Q: What chemical problem does this site pose?

A: The target, a NadR/Ttd14 AAA domain-containing protein from an Acidobacteriota bacterium (possibly just one domain of it), mixes aromatic and aliphatic surface with charges of both signs. A binder has to cover the greasy parts while leaving nearby polar groups a partner or access to water. All structures and binding effects here are computed, not measured.

Q: The target sequence is: MIKRVAIVGAESTGKTTLAQELAEHFKTVWVPEYGREYTEVRVGPEAIFDYKWSNEEFVLIARKQIALEDQLAKSANRILICDTDVLATCIWQERYMGACSEEVTRISNERRYDLYLLTDCDIPFTQDGLRDGEHLRQWMTNRFRDELKERQVPWVLIYGSPQQRLRMAVDAIEKLL

The starting design, a 69-residue minibinder, is: MTFAERHLETMSGVDVETLSREAGRYTTRLWIEADDEGVDDEEAEALIDALAEVQKRARELLAARRARQ

Here is the predicted structure of the unmutated complex.
């Protein structure tokens, strides 16, 4: 039975780097984030504040994320490393539309993960002129933490230097094996 | 050895790491664009399987280079 590990966290907290490093360490595959690429292709950086999201878009993103996971799981070596999951889609829907819809909530509960790794926003934010980015990262981190606790799923906070983060993640995953 | 495999063998270690990271992004973007044109499930699965193979090959090249250092 393949163990599924989901990495969740705010933007720019190193989720993708950690996913790649874990996949290399465990000699397995990692699942990219569909929603990030969807946003870059459909919305683009210039239109993000003017874009009108729909519930159906978030349902699509959620279903595509699961399809990516399921197909890549066929190539996984005992562990599948997932850069995000549908719980994250639900929190992003809440951020952009005010609530996670009933259908995205339902999809977020269809998949069980053996472990969540929550990447902390303790890395200094690199200023590019967006001060409000730090507040969004803190809000997202708190929302992930609260949701993981409410759902009573196994999770571990990942923080510190890149080397510390990898060691913490590897140690937590090895306890599953 | 295929042309792609020979090219990967000549890439720098940093370039191989970048390719491994960007393959996921590229595959996902291709899938998003292909859906607009009506790609079926078999085509999507083949695209994702190719991603898994790129990830595997990049990992093998990086490991081999680190062992020689």
């Amino acid at each position: 039975m393949i163990k599924r590990v989901a990495i969740v966290g705010a933007e720019s907290t190193g989720k993708t780097t950690l996913a790649q490093e874990l996949a290399e360490h465990f000699k397995t595959v990692w699942v990219p984030e569909y929603g990030r690429e969807y946003t870059e292709v459909r919305v683009g950086p210039e239109a993000i504040f003017d874009y009108k999201w729909s519930n159906e878009e978030f349902v699509l993103i959620a279903r595509k994320q699961i399809a990516l996971e399921d197909q890549l799981a066929k190539s996984a070596n005992r562990i599948l490393i997932c850069d995000t999951d549908v719980l994250a889609t639900c929190i992003w829907q809440e951020r952009y539309m005010g609530a996670c819809s009933e259908e995205v909530t339902r999809i977020s509960n269809e998949r069980r993960y053996d472990l969540y790794l929550l990447t902390d926003c303790d890395i200094p934010f690199t200023q590019d002129g967006l001060r409000d980015g730090e507040h969004l990262r803190q809000w997202m981190t708190n929302r992930f933490r609260d949701e993981l606790k409410e759902r009573q799923v196994p999770w571990v906070l990942i923080y510190g230097s890149p080397q510390q983060r990898l060691r913490m993640a590897v140690d937590a995953i090895e306890k599953l094996l | 050895m295929t042309f792609a495999e020979r090219h990967l063998e000549t890439m720098s270690g940093v370039d191989v790491e970048t390719l491994s990271r960007e393959a996921g992004r590229y595959t996902t973007r291709l899938w998003i664009e292909a859906d607009d044109e009506g790609v079926d499930d078999e085509e999507a699965e083949a695209l994702i399987d190719a991603l898994a193979e790129v990830q595997k090959r990049a990992r093998e090249l990086l490991a081999a280079r680190r062992a020689r250092q």

What does the replacement D35E do?

A: The binder's Asp35, in helix 2, forms a salt bridge with the target's Lys64. This candidate ranks worse than the start, which remains the incumbent, or best design so far. Glu35 touches Lys64 without the bridge, and the binder's Arg25 ends up near the like-charged target Arg36. The extra methylene probably misplaces the carboxylate.

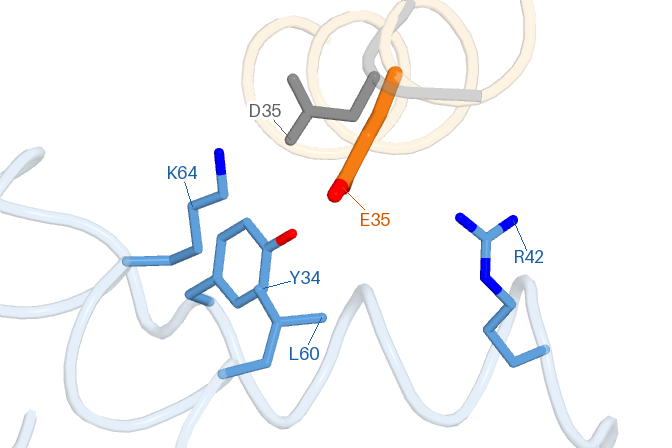
D35E near the target's Tyr34, Arg42 and Lys64, with the old side chain gray, the new one orange and target residues blue. These views use one predicted model apiece and draw its polar contacts as dashes; the text follows the consensus of the predictions, so the two can differ.

Q: What about D49Q, in helix 3?

A: Asp49 hydrogen-bonds to the target's Gln71. The candidate ranks worse. Gln49 bonds to both the side chain and backbone of Gln71, and the binder's Glu45 bonds to that residue too. These gains leave the result unexplained, though losing the negative charge may matter.

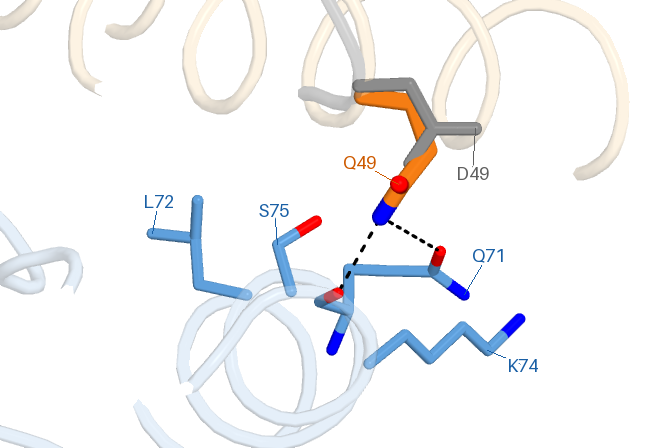
D49Q beside the target's Gln71, Leu72, Lys74 and Ser75.

Q: And A52M, in the same helix?

A: Ala52 just grazes the target's Val29, Leu72 and Ser75. With methionine the design ranks far worse, and its placement on the target becomes uncertain. The gap likely fits a methyl group but not a long side chain.

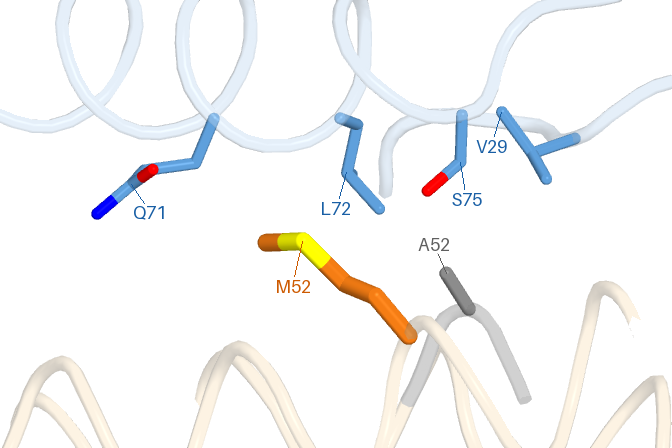
A52M with the target's Val29, Gln71, Leu72 and Ser75.

Q: How does G24Y fare?

A: Gly24, in helix 2, lies at the edge of contact with the target's Pro32. This one ranks worse. The tyrosine rests against the target's Trp30 and Pro32, but the backbone hydrogen bond between the binder's Glu17 and the target's Gln20 disappears. The ring may wedge this end of the helix away.

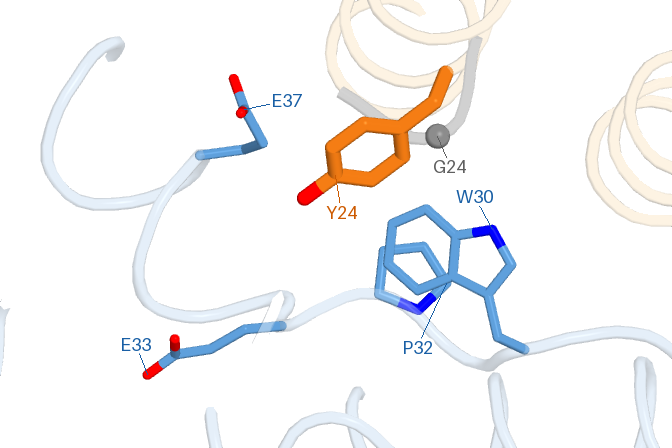
G24Y near the target's Trp30, Pro32, Glu33 and Glu37.

Q: What happens with Q55I?

A: Gln55, in helix 3, lies against the target's Val29 and Trp30 and hydrogen-bonds to the Trp30 backbone. The replacement ranks far worse. Ile55 only brushes the target's Ser75, and the binder shifts, making some new contacts but losing its hold on the target's Gln20. Isoleucine's side chain cannot hydrogen-bond, which suggests the amide helps fix the binder's position.

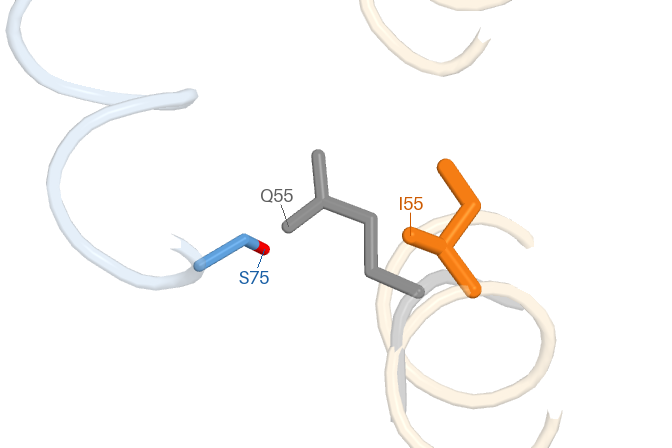
Q55I and the target's Ser75, with the old binder overlaid on the new pose.

Q: What does E17A do?

A: Glu17, in helix 2, has that backbone hydrogen bond with the target's Gln20. The candidate ranks about the same, so the incumbent stays. Alanine keeps the bond, and the carboxylate appears dispensable.

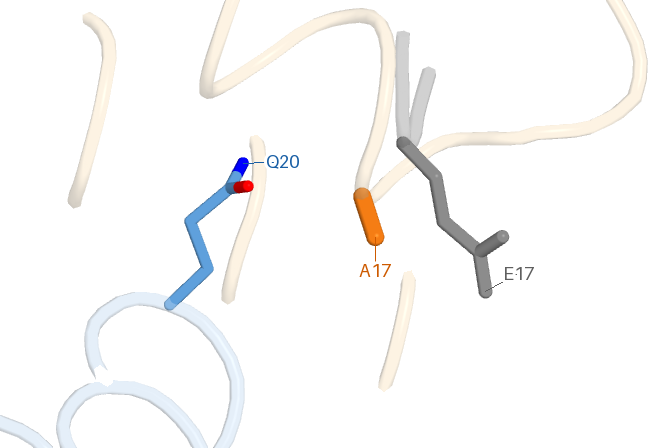
E17A beside the target's Gln20.

Q: What about T18E together with W31R?

A: Both are in helix 2. Thr18 has no lasting contact with the target, while Trp31 nestles against its Tyr34, Lys64 and Leu68. The pair ranks far worse, with no reliable docking predicted. Putting a positive charge where a ring met leucine and lysine is a plausible cause, but the two effects cannot be separated.

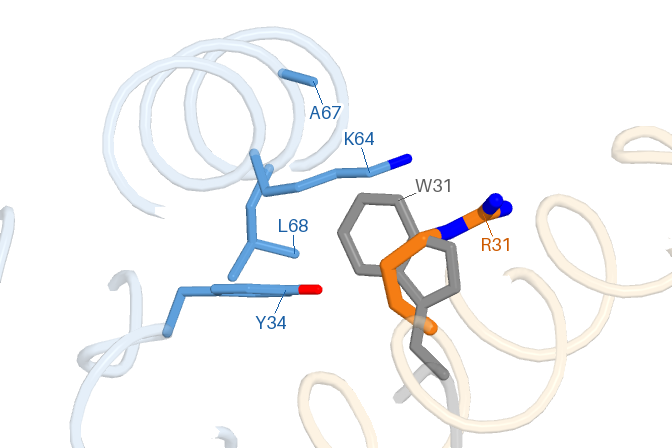
W31R among the target's Tyr34, Lys64, Ala67 and Leu68.

Q: And R21Q?

A: Arg21, in helix 2, touches and hydrogen-bonds to the target's Gln20. This candidate ranks better and becomes the incumbent. Gln21 keeps both interactions and also reaches the target's Thr16 and Trp30, while the binder's Ser20 settles against Gln20. A shorter, neutral side chain may fit more closely on this uncharged patch.

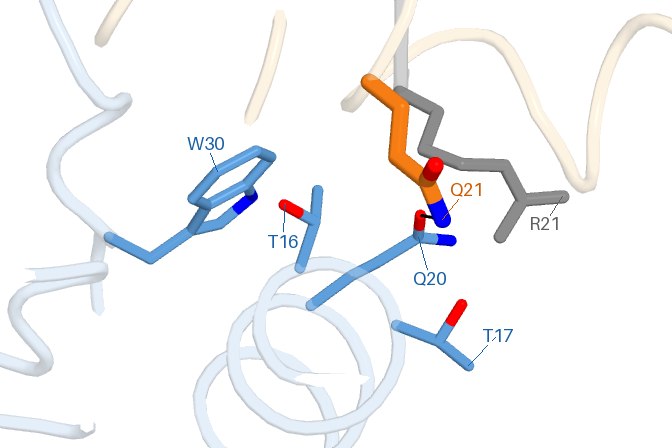
R21Q with the target's Thr16, Thr17, Gln20 and Trp30.

Q: How do T28W and D36W fare together?

A: In helix 2, Thr28 sits against the target's Tyr34 and Glu37, and Asp36 forms a salt bridge with its Arg42. The result ranks far worse than the incumbent, and the binding mode is unresolved. Crowding at position 28, loss of the bridge, or both could be responsible.

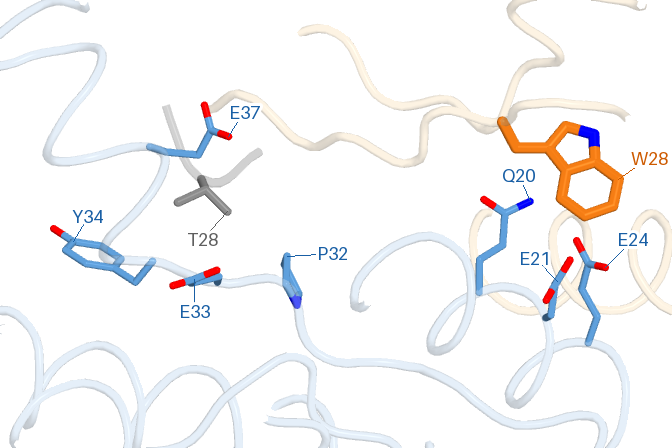
T28W near the target's Pro32, Glu33, Tyr34 and Glu37, with the variant overlaid on the earlier pose.

Q: What does T28L do?

A: It replaces the same threonine beside the target's Tyr34 and Glu37. It ranks far worse, and no trustworthy arrangement of the complex emerges. Leucine seems poorly accommodated among these neighbours, though there are no dependable contacts to show why.

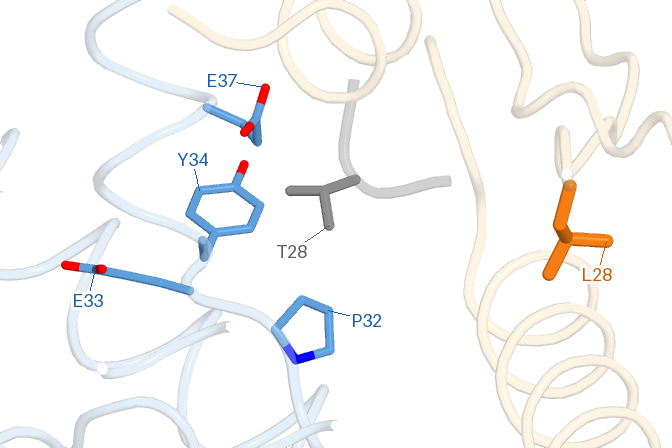
T28L by the target's Pro32, Glu33, Tyr34 and Glu37, with the variant overlaid on the earlier pose.

Q: And T28L with I32M?

A: Ile32, one helical turn from Thr28, contacts the target's Tyr34, Glu37, Tyr38 and Val41. Together the replacements rank better, and both enter the incumbent. Leu28 keeps threonine's partners and adds the target's Pro32 and Leu68. Met32 lies against the same residues as isoleucine, while the binder's Arg29 loses its close packing with Glu37. Flexible, unbranched methionine may let leucine settle in. It changes how leucine fares, but its value alone is unknown.

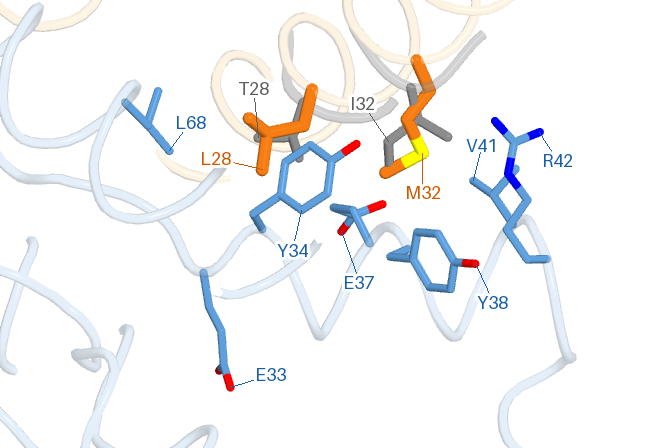
I32M and T28L with the target's Tyr34, Glu37, Tyr38, Val41 and Leu68.

Q: What happens with W31Y?

A: In the incumbent, Trp31 spans the target's Tyr34, Lys64, Ala67 and Leu68. Tyrosine ranks worse. It retains only Tyr34, and the binder's Glu17 and Ser20 lose contacts farther along the helix. The smaller, hydroxyl-tipped ring probably cannot cover the nonpolar surface that the indole does.

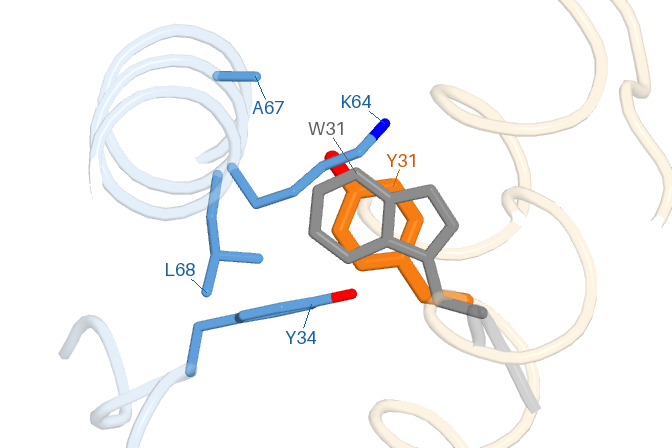
W31Y among the target's Tyr34, Lys64, Ala67 and Leu68.

Q: What about D35W?

A: This replaces the helix 2 aspartate that pairs with the target's Lys64. The candidate ranks far worse. Trp35 leans on the lysine but offers no negative charge, and the binder's Glu17, Ser20 and Gln21 lose contacts with the target's Gln20 or Trp30. Taken with D35E, this suggests the position needs both aspartate's charge and its short reach.

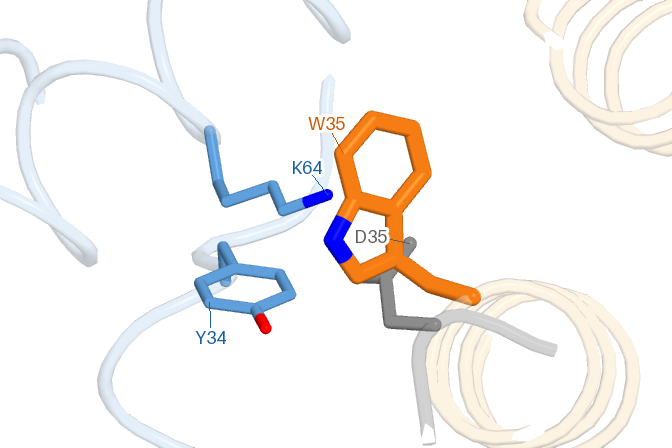
D35W beside the target's Tyr34 and Lys64.

Q: How does H7F fare?

A: His7, in helix 1, makes no persistent contact with the target. The design ranks better, so Phe7 is carried forward. It does not engage the target either, and the backbone bond between the binder's Glu17 and the target's Gln20 is lost. The contacts do not explain the gain, which might come from packing within the binder.

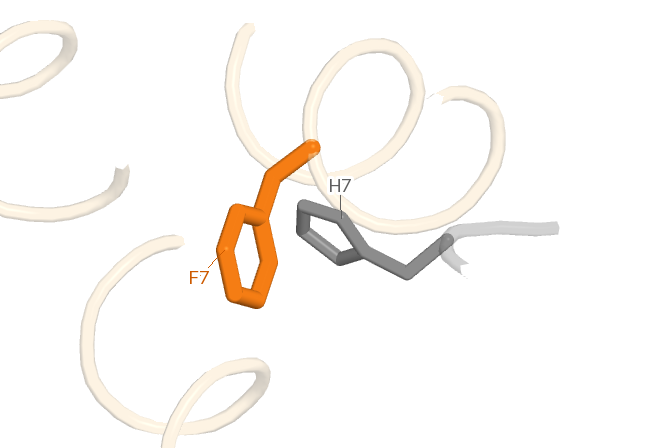
H7F, with the old binder overlaid on the new pose and no target residue close enough to draw.

Q: What does R66Q do?

A: Arg66, near the end of helix 3, forms a salt bridge with the target's Glu24. The candidate ranks level with the incumbent, or nearly so, and is not adopted. Gln66 has no stable partner on the target, so the bridge seems to add little, perhaps because water competes for it.

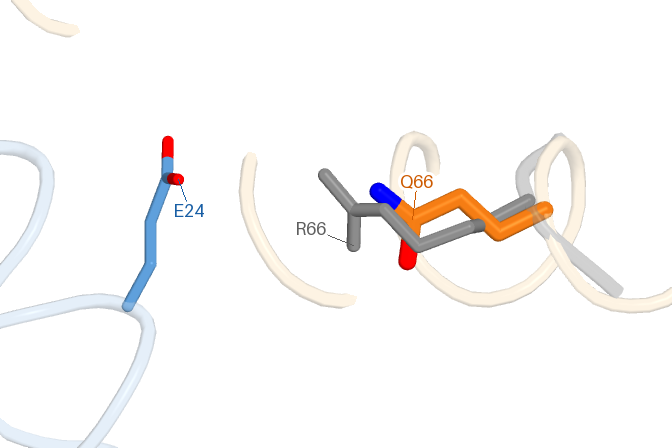
R66Q and the target's Glu24.

Q: And R59G?

A: Arg59, in helix 3, stretches along the target's Glu24, Lys27 and Thr28 and hydrogen-bonds to the Thr28 backbone. Glycine ranks worse. It loses all of these contacts, and new ones from the binder's Lys56 to the target's Val29 and Ser75 apparently do not compensate, nor does the return of the Glu17 bond. Glycine may also loosen the helix.

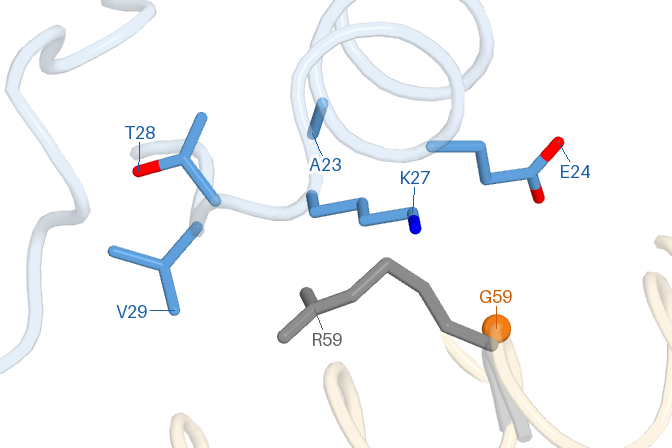
R59G near the target's Glu24, Lys27, Thr28 and Val29.

Q: Which design is best overall?

A: The one carrying H7F, R21Q, T28L and I32M. It ranks far better than the start, and its interface is predicted with confidence.

Its sequence is: MTFAERFLETMSGVDVETLSQEAGRYTLRLWMEADDEGVDDEEAEALIDALAEVQKRARELLAARRARQ

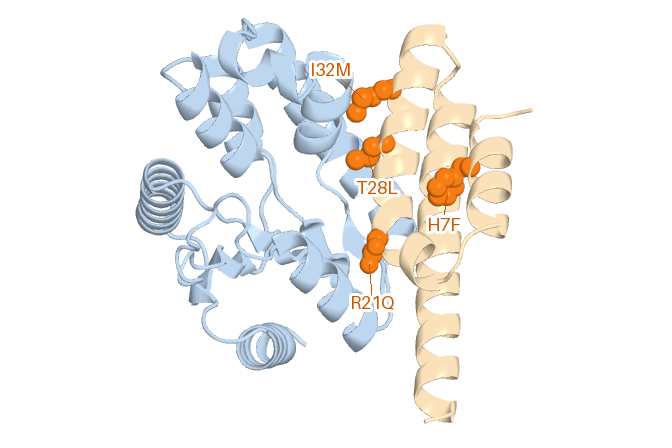
The final complex, with the target pale blue, the binder pale orange and side chains that differ from the start as orange spheres.

Q: What does this target want from a binder?

A: The predictions favor a nonpolar core on helix 2, with Trp31 over the target's Tyr34, Lys64 and Leu68, and Leu28 accompanied by Met32 around its Tyr34. Charges border this core: the binder's short Asp35 pairs with Lys64, Asp36 with Arg42, and Arg25 and Arg29 with Glu37 and Glu40, although only Asp35 is varied alone.

On helix 3, they favor Gln55 and Arg59, whose side chains bond to the target's backbone at Trp30 and Thr28, and Asp49 facing its Gln71. The binder's Ile48 and Leu51 add nonpolar contacts but go untested. Gln21 and Phe7 are preferred too, though neither is a steady contact in the final model, and positions 17 and 66 tolerate the replacements tried.

The predictions disfavor bulk at binder positions 24 and 52, Leu28 alongside Ile32, a smaller ring at 31, a longer side chain at 35, and loss of the hydrogen-bonding groups at 55 and 59. Added contacts alone are no guarantee of stronger predicted binding.